Mutating an antibody Fv against succinate dehydrogenase assembly factor 2

The target, succinate dehydrogenase assembly factor 2 from Fastidiosibacteraceae (possibly one domain of it): MQSDSDDTLKRIRWAARRGMLELDLVLSAYVENCYLQASDVEKQQFNRLLTCEDQDLFGWFIQSKPVDKVHNDIVKKVLQAKKDAAAKQVKSKCSSTVNKGGECD

The starting Fv: VH: QVQLVESGGGLVQPGGSLRLSCAASGFDFGFKGMSWVRQAPGKGLEWVSAIYYNGGSTYYADSVKGRFTISRDNSKNTLYLQMNSLRAEDTAVYYCARGQKANPRSAAFDVWGQGTLVTVSS VL: QSALTQPASVSGSPGQSITISCTGTSSNIGDRDDVSWYQQHPGKAPKLMIYGVSFRPSGVSNRFSGSKSGNTASLTISGLQAGDEADYYCSSWDSSKKRLVFGTGTKVEIK

Here is the predicted structure of the unmutated complex.
Amino acid sequence: MQSDSDDTLKRIRWAARRGMLELDLVLSAYVENCYLQASDVEKQQFNRLLTCEDQDLFGWFIQSKPVDKVHNDIVKKVLQAKKDAAAKQVKSKCSSTVNKGGECD
Amino acid sequence: QVQLVESGGGLVQPGGSLRLSCAASGFDFGFKGMSWVRQAPGKGLEWVSAIYYNGGSTYYADSVKGRFTISRDNSKNTLYLQMNSLRAEDTAVYYCARGQKANPRSAAFDVWGQGTLVTVSS
Amino acid sequence: QSALTQPASVSGSPGQSITISCTGTSSNIGDRDDVSWYQQHPGKAPKLMIYGVSFRPSGVSNRFSGSKSGNTASLTISGLQAGDEADYYCSSWDSSKKRLVFGTGTKVEIK
């Protein structure tokens, strides 16, 4: 039970690491924060997304090229996970620095 | 359909230079990390050098540092290895190998050429 | 430049299973999940059989499986066939030496 979830996450982490820094940051946000809690349908959508070629993924996530319709929903969810992770990071920095000088960055 | 074809091998004297080329076809070359791997006659595989998909980082085995230079021209789908100050111990078949990922450090090599022989002999 | 340690040879009968070991250090196999295995027939280029410790490329038989424990990776070939007779190499990135490392190679013999 615990080891099955751990093994699954290891496989998805490997598949999501494409070797390009900016793309890896986008995909890892979804993997680490969303994948295990996603429905079985959403997991299947993400697994299928990871079978796409790197030029397609780079085009969709980094170059904002039009997304193939079959991947539209999952691409939106992955982009939202990046946005949510960035917002969480800003919130955390703001909490840390507000008490020390009223600066927030 | 996916192919890597090495060229530029041959016989050269110690201290000489050669430039190897690897022509890629059938895939998007500019999104893959690339490597050179060599094999001396009757010996095992030895990694030589690797290059990031966009050419931004290069890596070298200690035995070739300062003598060999890896480069790529993504507009020509071609990988290069400039070999200077050649030694007898550099005699090997040199393979061009494609990484599965853009960073050659984090992936295996899923496509190989047939190799080009470099012989360094006085 | 250290190599990953493999036995020089492993033999088995047709239909048997064999396992090839590949032993490294904590800076390569021990802390990496990018272990790969290559098959090489005489006069041919290497062919990728296993990547990411245990994943098979498309077109590679499910008779080939990979695993690791600690600093040792293993390739298991089940249902040995004549076509499996070849040299096998493991490889891993070494994070401390910043280099890719191949194993010493193992000749698989079918008796």

The site combined a helix bearing Arg11 and Trp14, a loop from Arg17 to Met20, and a helical patch of Asp54, Gln55 and Phe58. Initially VL faced the first helix, CDR-H3 followed the loop, and CDR-H1 covered the patch. Antibody residues are labelled VH or VL and numbered sequentially along each chain; unlabelled residues are the target's. All structures and binding outcomes here were computed, and none came from an experiment. Each candidate was built on and compared with the best design so far, the template.

1. With VH Asp28His, VH Tyr52Asn and VL Phe55Tyr in place, predicted binding was far stronger than for the starting Fv. VH His28 kept the aspartate's packing against Gln55 and added a hydrogen bond to it. VH Asn52 gave up the tyrosine's bond to the Gly19 backbone, while VL Tyr55 lay against Arg11 and Trp14 as the phenylalanine had. Elsewhere, the VL Asp33 backbone bonded to Trp14, and VH Lys101 left Arg18. The new bonds may have helped, though no mutation was tested alone. This candidate became the template.

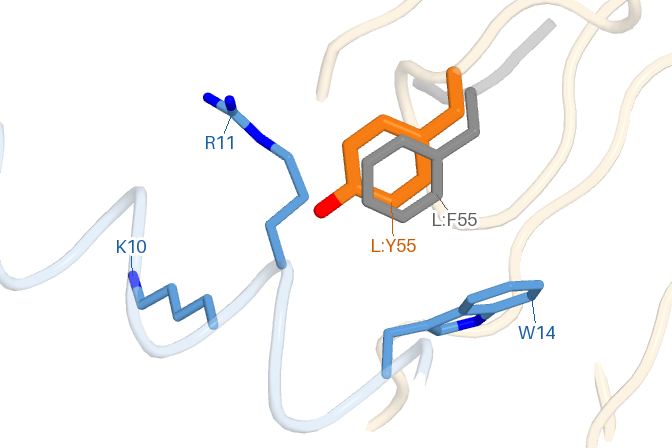
VL Phe55Tyr beside Lys10, Arg11 and Trp14, with the old side chain gray, the new one orange and target residues blue. Each close-up shows one of several predicted models, with close polar atoms joined by dashes; the description keeps to bonds found in a majority of the models.

2. Grafting VH Phe31Tyr, VH Tyr53Asn and VH Asn103Asp onto the template greatly loosened its predicted grip. The candidate could not be placed reliably, so its contacts were unknown. In the template, VH Phe31 nestled among Met20, Asp54, Gln55 and Phe58, VH Tyr53 rested on Met20, and VH Asn103 met Gly19. Making all three more polar may have suited the greasy surface around Met20 poorly.

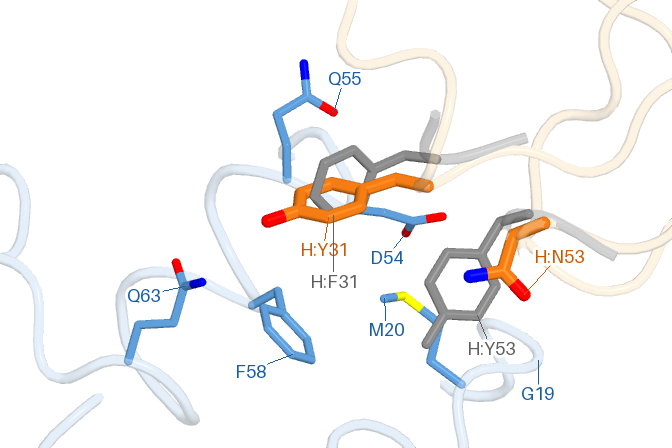
VH Phe31Tyr and VH Tyr53Asn with Gly19, Met20, Asp54, Gln55 and Phe58.

3. VH Tyr53Gln alone amounted to a severe downgrade in predicted binding. Where the ring had rested on Met20, glutamine only grazed Gly19 and Met20, and a salt bridge from VL Asp33 to Arg17 also disappeared. Methionine packs well against aromatic faces, and a flexible amide was probably a poor substitute.

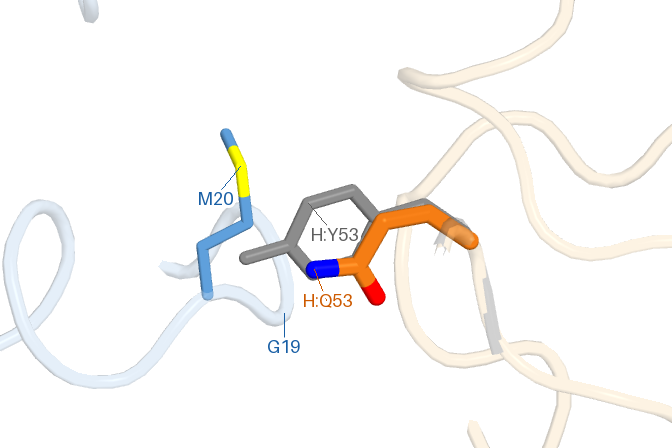
VH Tyr53Gln near Gly19 and Met20.

4. Next to the template, the candidate with VH Lys32Asp, VL Gly52Leu and VL Tyr55His was predicted to bind far worse. No dependable pose emerged. VH Lys32 had lain at the fringe of Glu53, where an aspartate might be repelled. The VL mutations added bulk beside Trp14 and shrank the ring covering Arg11 and Trp14. Any of these could have been responsible.

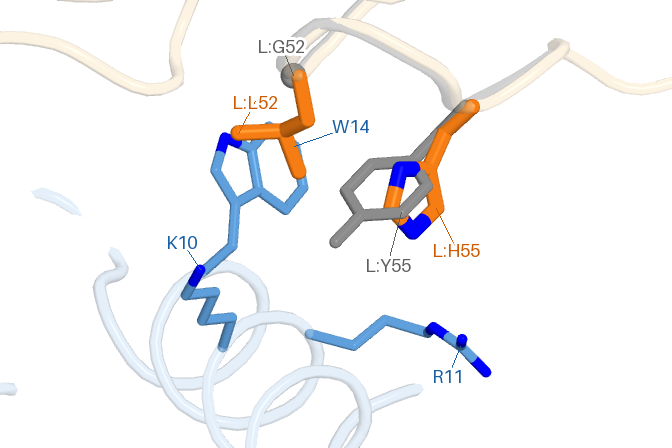
VL Tyr55His and VL Gly52Leu laid onto the template's pose, near Lys10, Arg11 and Trp14.

5. Given VH Phe31Tyr, VH Ala102His and VL Tyr51Phe, the Fv was expected to bind much worse, and its position on the target was uncertain. VH Ala102 had fitted against Gly19 and Met20 while bonding to Arg18, backbone to backbone, and so close an approach may leave little room for histidine. The other mutations added a hydroxyl at the Phe58 patch and removed one from a framework ring touching Trp14.

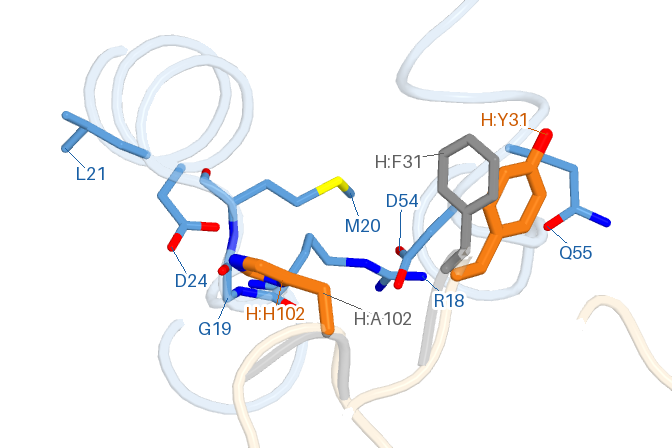
VH Ala102His and VH Phe31Tyr laid onto the template's pose, with Arg18, Gly19, Met20, Asp54 and Gln55.

6. With VH His28Gln, VH Asn103Met and VL Tyr55Trp, modelled binding was weaker than the template's. Locally little was lost: VH Gln28 still bonded to Gln55, VH Met103 still met Gly19, and VL Trp55 reached Lys10 as well as Arg11 and Trp14. However, VL Asp33 lost its links to Trp14 and Arg17. The larger ring may have disturbed that neighbourhood, but the cause remained unclear.

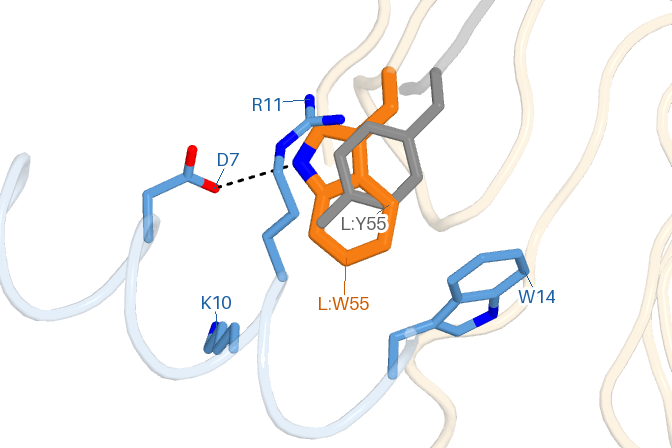
VL Tyr55Trp with Lys10, Arg11 and Trp14.

7. Introducing VH Lys101Arg, VL Tyr51Glu and VL Gly52Leu sharply weakened the computed grip, and the pose shifted. VH Lys101 had bonded to the backbone of Trp14 and Arg17; arginine bonded to that of Ala15 and Arg17, and sat near the like charge of Arg18 instead of Arg17. VL Leu52 gained packing on Trp14, but VL Glu51 scarcely reached the indole that tyrosine had covered. VL Asp33 lost its bonds and VL Tyr55 left Arg11, suggesting a poorer seat for VL overall.

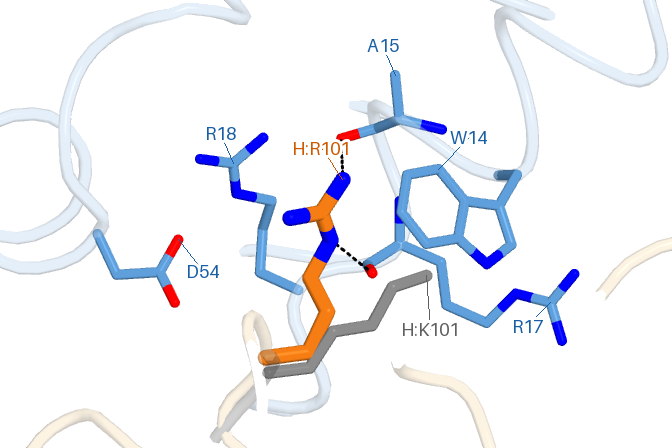
VH Lys101Arg among Trp14, Ala15, Arg17 and Arg18.

8. VH Phe31Leu, VH Lys32Arg and VH Lys101Trp together were a major downgrade in predicted binding, and gave no trustworthy complex. Lysine at VH 101 had offered a slim chain to lie along Trp14 and Arg17 and an amine for backbone carbonyls, a combination tryptophan cannot reproduce. The ring at VH 31 and the lysine near Glu53 changed too, so the blame could not be divided.

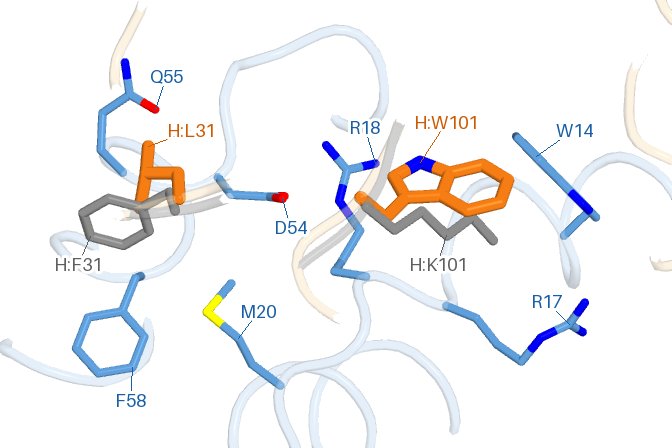
VH Lys101Trp and VH Phe31Leu laid onto the template's pose, with Trp14, Arg17, Met20 and Phe58.

9. Against the template, the candidate carrying VH Tyr53Phe, VL Tyr51Arg and VL Tyr55Ile bound far worse in the prediction. It found no convincing orientation. Both VL rings on Trp14 had been removed, and a positive charge added near an already basic helix. That seemed a likelier cause than the hydroxyl lost beside Met20, although the effects were not separated.

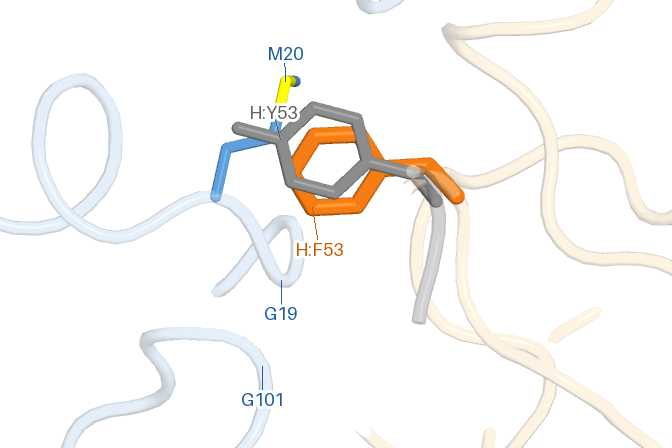
VH Tyr53Phe near Gly19 and Met20.

10. Given only VL Asp33Met, the Fv was expected to bind worse. Methionine packed along Lys10, Arg11 and Trp14, replacing the aspartate's salt bridge to Arg17 and backbone bond to Trp14. VL Ser54 gained a hydrogen bond to Arg11, while VL Tyr55 lost its packing there. Even with VH Lys101 no longer close to the charge of Arg17, the new contacts apparently did not repay losing an acid beside this basic surface.

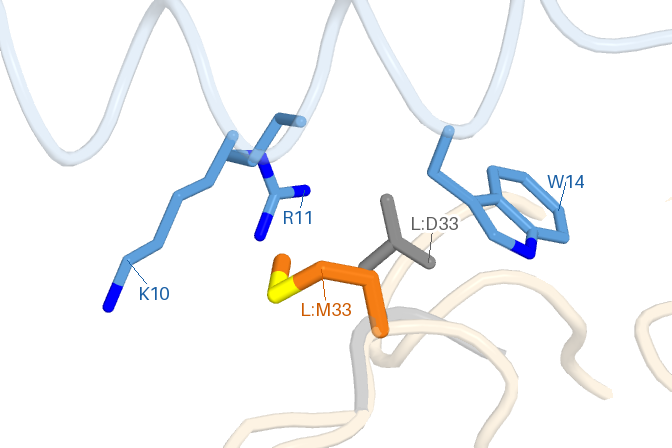
VL Asp33Met with Lys10, Arg11 and Trp14, the template laid onto the new pose.

11. With VH Ala102Ser, VH Ser106Asp and VL Gly52Arg in place, predicted binding was much weaker, despite several new contacts. VH Ser102 kept the Arg18 backbone bond and added a bond to Asp54, but no longer packed on Gly19. VH Asp106 paired with Arg17, VH Lys32 with Glu53, and VL Arg52 lay on Trp14. Against that, VL Asp33 lost its bonds and VH Arg105 came near Arg17. Exposed polar pairs often gain little over contact with water, which may partly explain the result.

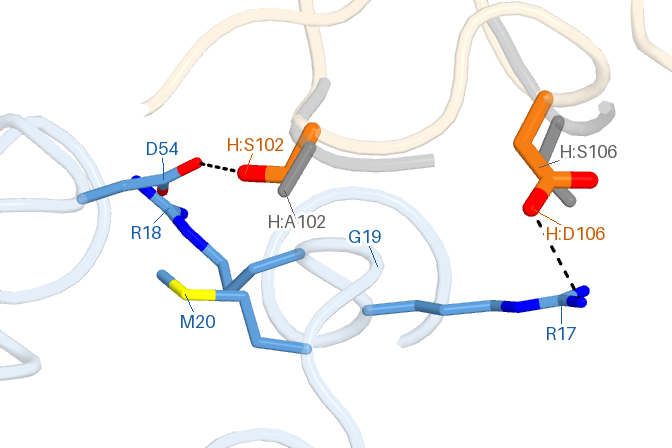
VH Ala102Ser and VH Ser106Asp with Arg17, Arg18, Gly19, Met20 and Asp54.

12. Grafting VH Ala107Gly, VL Arg32Lys and VL Leu100Ile onto the template improved its predicted grip. None of these positions had held the target steadily, and afterwards only VH Gly107 brushed Trp14. VL Asp34 now hydrogen-bonded to Trp14, while VL Asp33 released Trp14 and Arg17, so those earlier bonds were evidently dispensable. The gain was presumably indirect, perhaps from the loops settling differently. This candidate became the template.

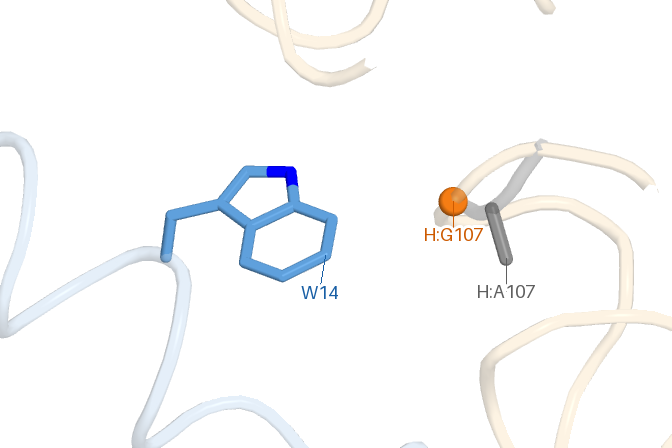
VH Ala107Gly beside Trp14.

13. The combination of VH Phe31Trp, VH Asn103Trp and VL Asp33Ile was a steep downgrade in computed binding. VH Trp31 touched the same residues as phenylalanine, VH Trp103 added a bond to the Gly19 backbone, and VL Ile33 packed on Arg17 where aspartate had just grazed Trp14. VL Asp34 also paired with Arg17, and VH Lys101 regained Arg18. These contacts did not explain the loss; strain from the bulkier side chains was one possibility.

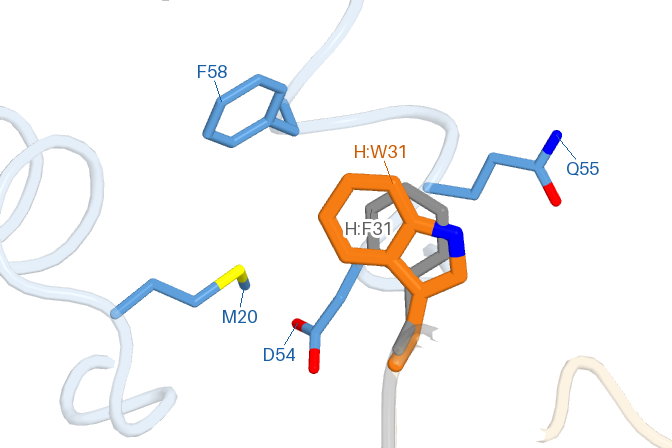
VH Phe31Trp among Met20, Asp54, Gln55 and Phe58.

14. Compared with the template, the candidate with VH Phe31Tyr, VL Tyr51Lys and VL Gly52Tyr was predicted to bind much worse. Its pose was unresolved, as in both earlier candidates containing VH Tyr31, although that mutation never appeared alone. Here Trp14 also lost the VL Tyr51 ring, and a large side chain replaced the glycine beside it.

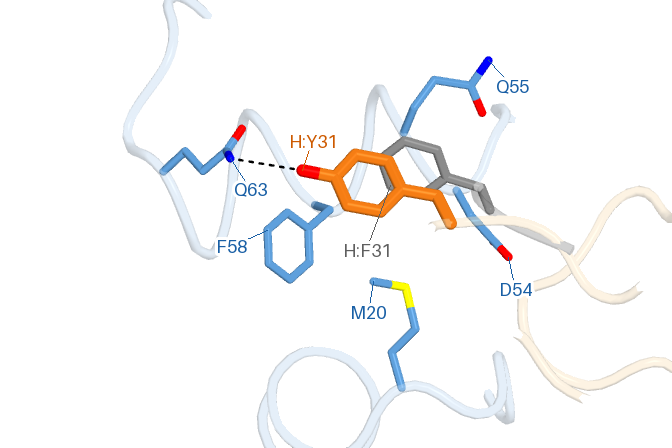
VH Phe31Tyr with Met20, Asp54, Gln55 and Phe58.

15. Given VH Phe31Leu alone, the Fv was expected to bind worse. Leucine only skimmed Met20, Asp54 and Gln55 and missed Phe58. VH His28 lost its hold on Gln55 as well, and a new salt bridge from VL Asp34 to Arg17 did not compensate. Hydrophobicity alone seemed insufficient: the phenyl ring probably filled the patch and helped position its neighbour.

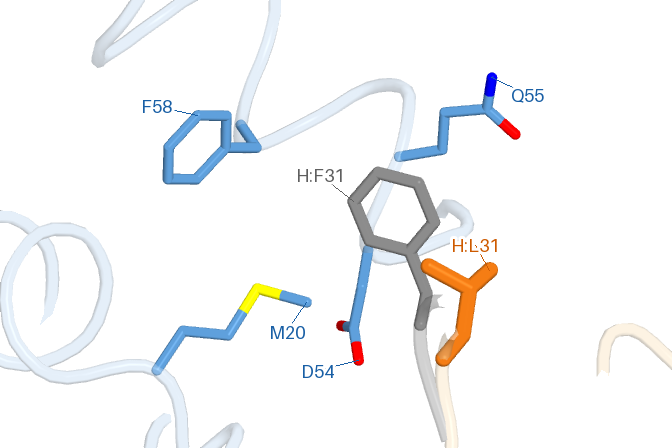
VH Phe31Leu among Met20, Asp54, Gln55 and Phe58.

16. With VL Tyr51Ile as the sole mutation, modelled binding was far weaker. Isoleucine still touched Trp14, but VH Gln100, which packed on that indole in the template, no longer did. The flat framework tyrosine may have organised both chains around Trp14 in a way a branched side chain could not.

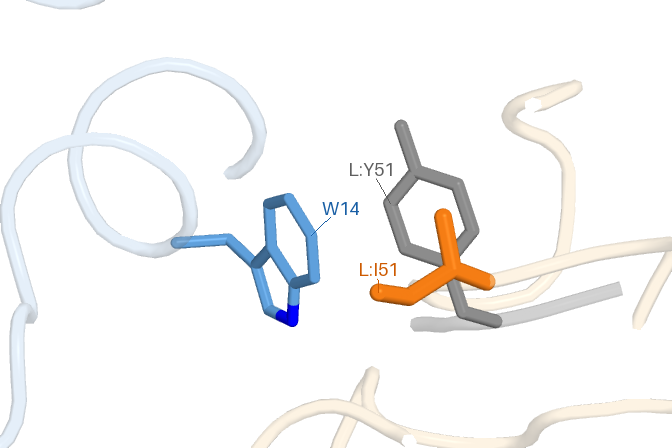
VL Tyr51Ile beside Trp14.

17. Grafting VH Ser106Trp onto the template tightened its predicted grip. Serine had hardly reached Arg17, whereas tryptophan packed against Arg17 and Gly19, with no contacts lost elsewhere. An indole can lie along an arginine and over the backbone that glycine leaves exposed, which probably accounted for the gain. This candidate became the template.

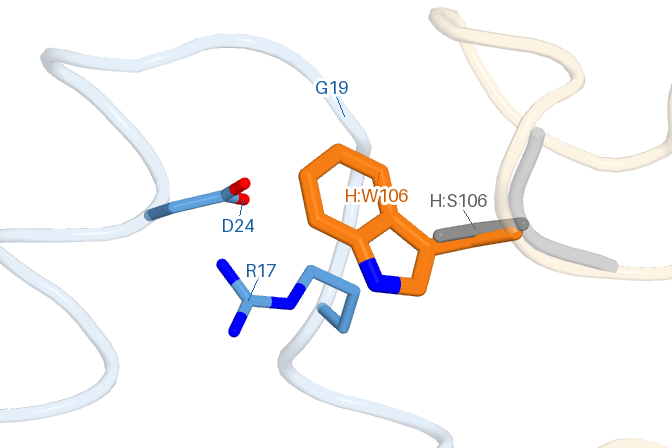
VH Ser106Trp with Arg17, Gly19 and Asp24.

18. VH Phe31Ile, VH Gly107Glu and VL Gly52Val together made a large downgrade in predicted binding, with no reliable placement on the target. The ring spanning Met20 and Phe58 was gone, and two glycines at the edge of Trp14 had acquired side chains. Lost packing and crowding were both plausible.

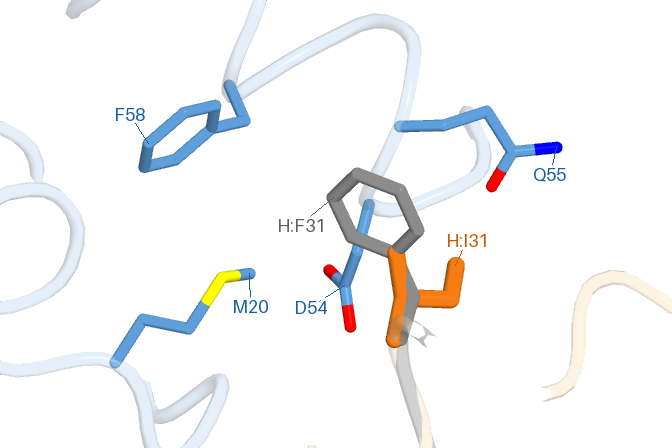
VH Phe31Ile laid onto the template's pose, with Met20, Asp54, Gln55 and Phe58.

Candidate 17 was the best overall, with a confidently modelled interface and far stronger predicted binding than the starting Fv. It carried VH Asp28His, Tyr52Asn, Ser106Trp and Ala107Gly, and VL Arg32Lys, Phe55Tyr and Leu100Ile.

Its sequence: VH: QVQLVESGGGLVQPGGSLRLSCAASGFHFGFKGMSWVRQAPGKGLEWVSAINYNGGSTYYADSVKGRFTISRDNSKNTLYLQMNSLRAEDTAVYYCARGQKANPRWGAFDVWGQGTLVTVSS VL: QSALTQPASVSGSPGQSITISCTGTSSNIGDKDDVSWYQQHPGKAPKLMIYGVSYRPSGVSNRFSGSKSGNTASLTISGLQAGDEADYYCSSWDSSKKRIVFGTGTKVEIK

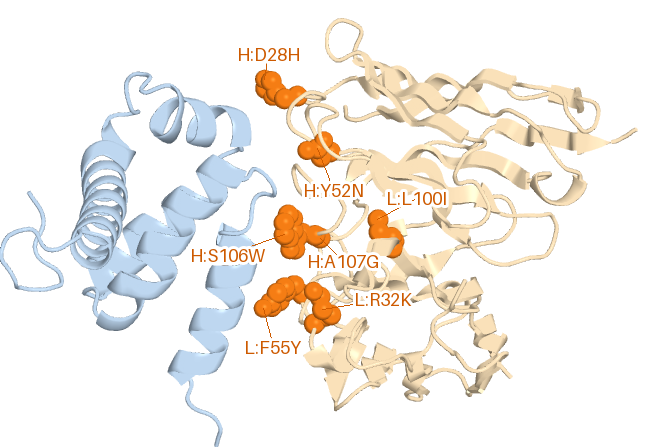
The final complex, with the target pale blue, the Fv pale orange and side chains that differ from the start as orange spheres.

For this target, the predictions favored aromatic side chains at the main packing sites: VH Phe31 on the Met20 and Phe58 patch, VH Tyr53 on Met20, VL Tyr51 on Trp14, and VH Trp106 over Arg17 and Gly19. Single mutations supported each of these. With less direct evidence, they favored a slender VH Lys101 and a small VH Ala102 bonding to the target backbone, and VL Tyr55 against Arg11. VH His28 supplied a hydrogen bond to Gln55, while VH Gln100 and VL Asp34 completed the surroundings of Trp14.

The predictions argued against trading the rings at VH 31, VH 53 and VL 51 for aliphatic or polar side chains, and against a hydrophobic replacement for VL Asp33. Enlarging VH Phe31 or VL Gly52 also fared badly, though only alongside other mutations. Extra contacts alone were a poor guide; the clearest predicted gain from a single mutation came from covering unused surface while leaving the existing interface intact.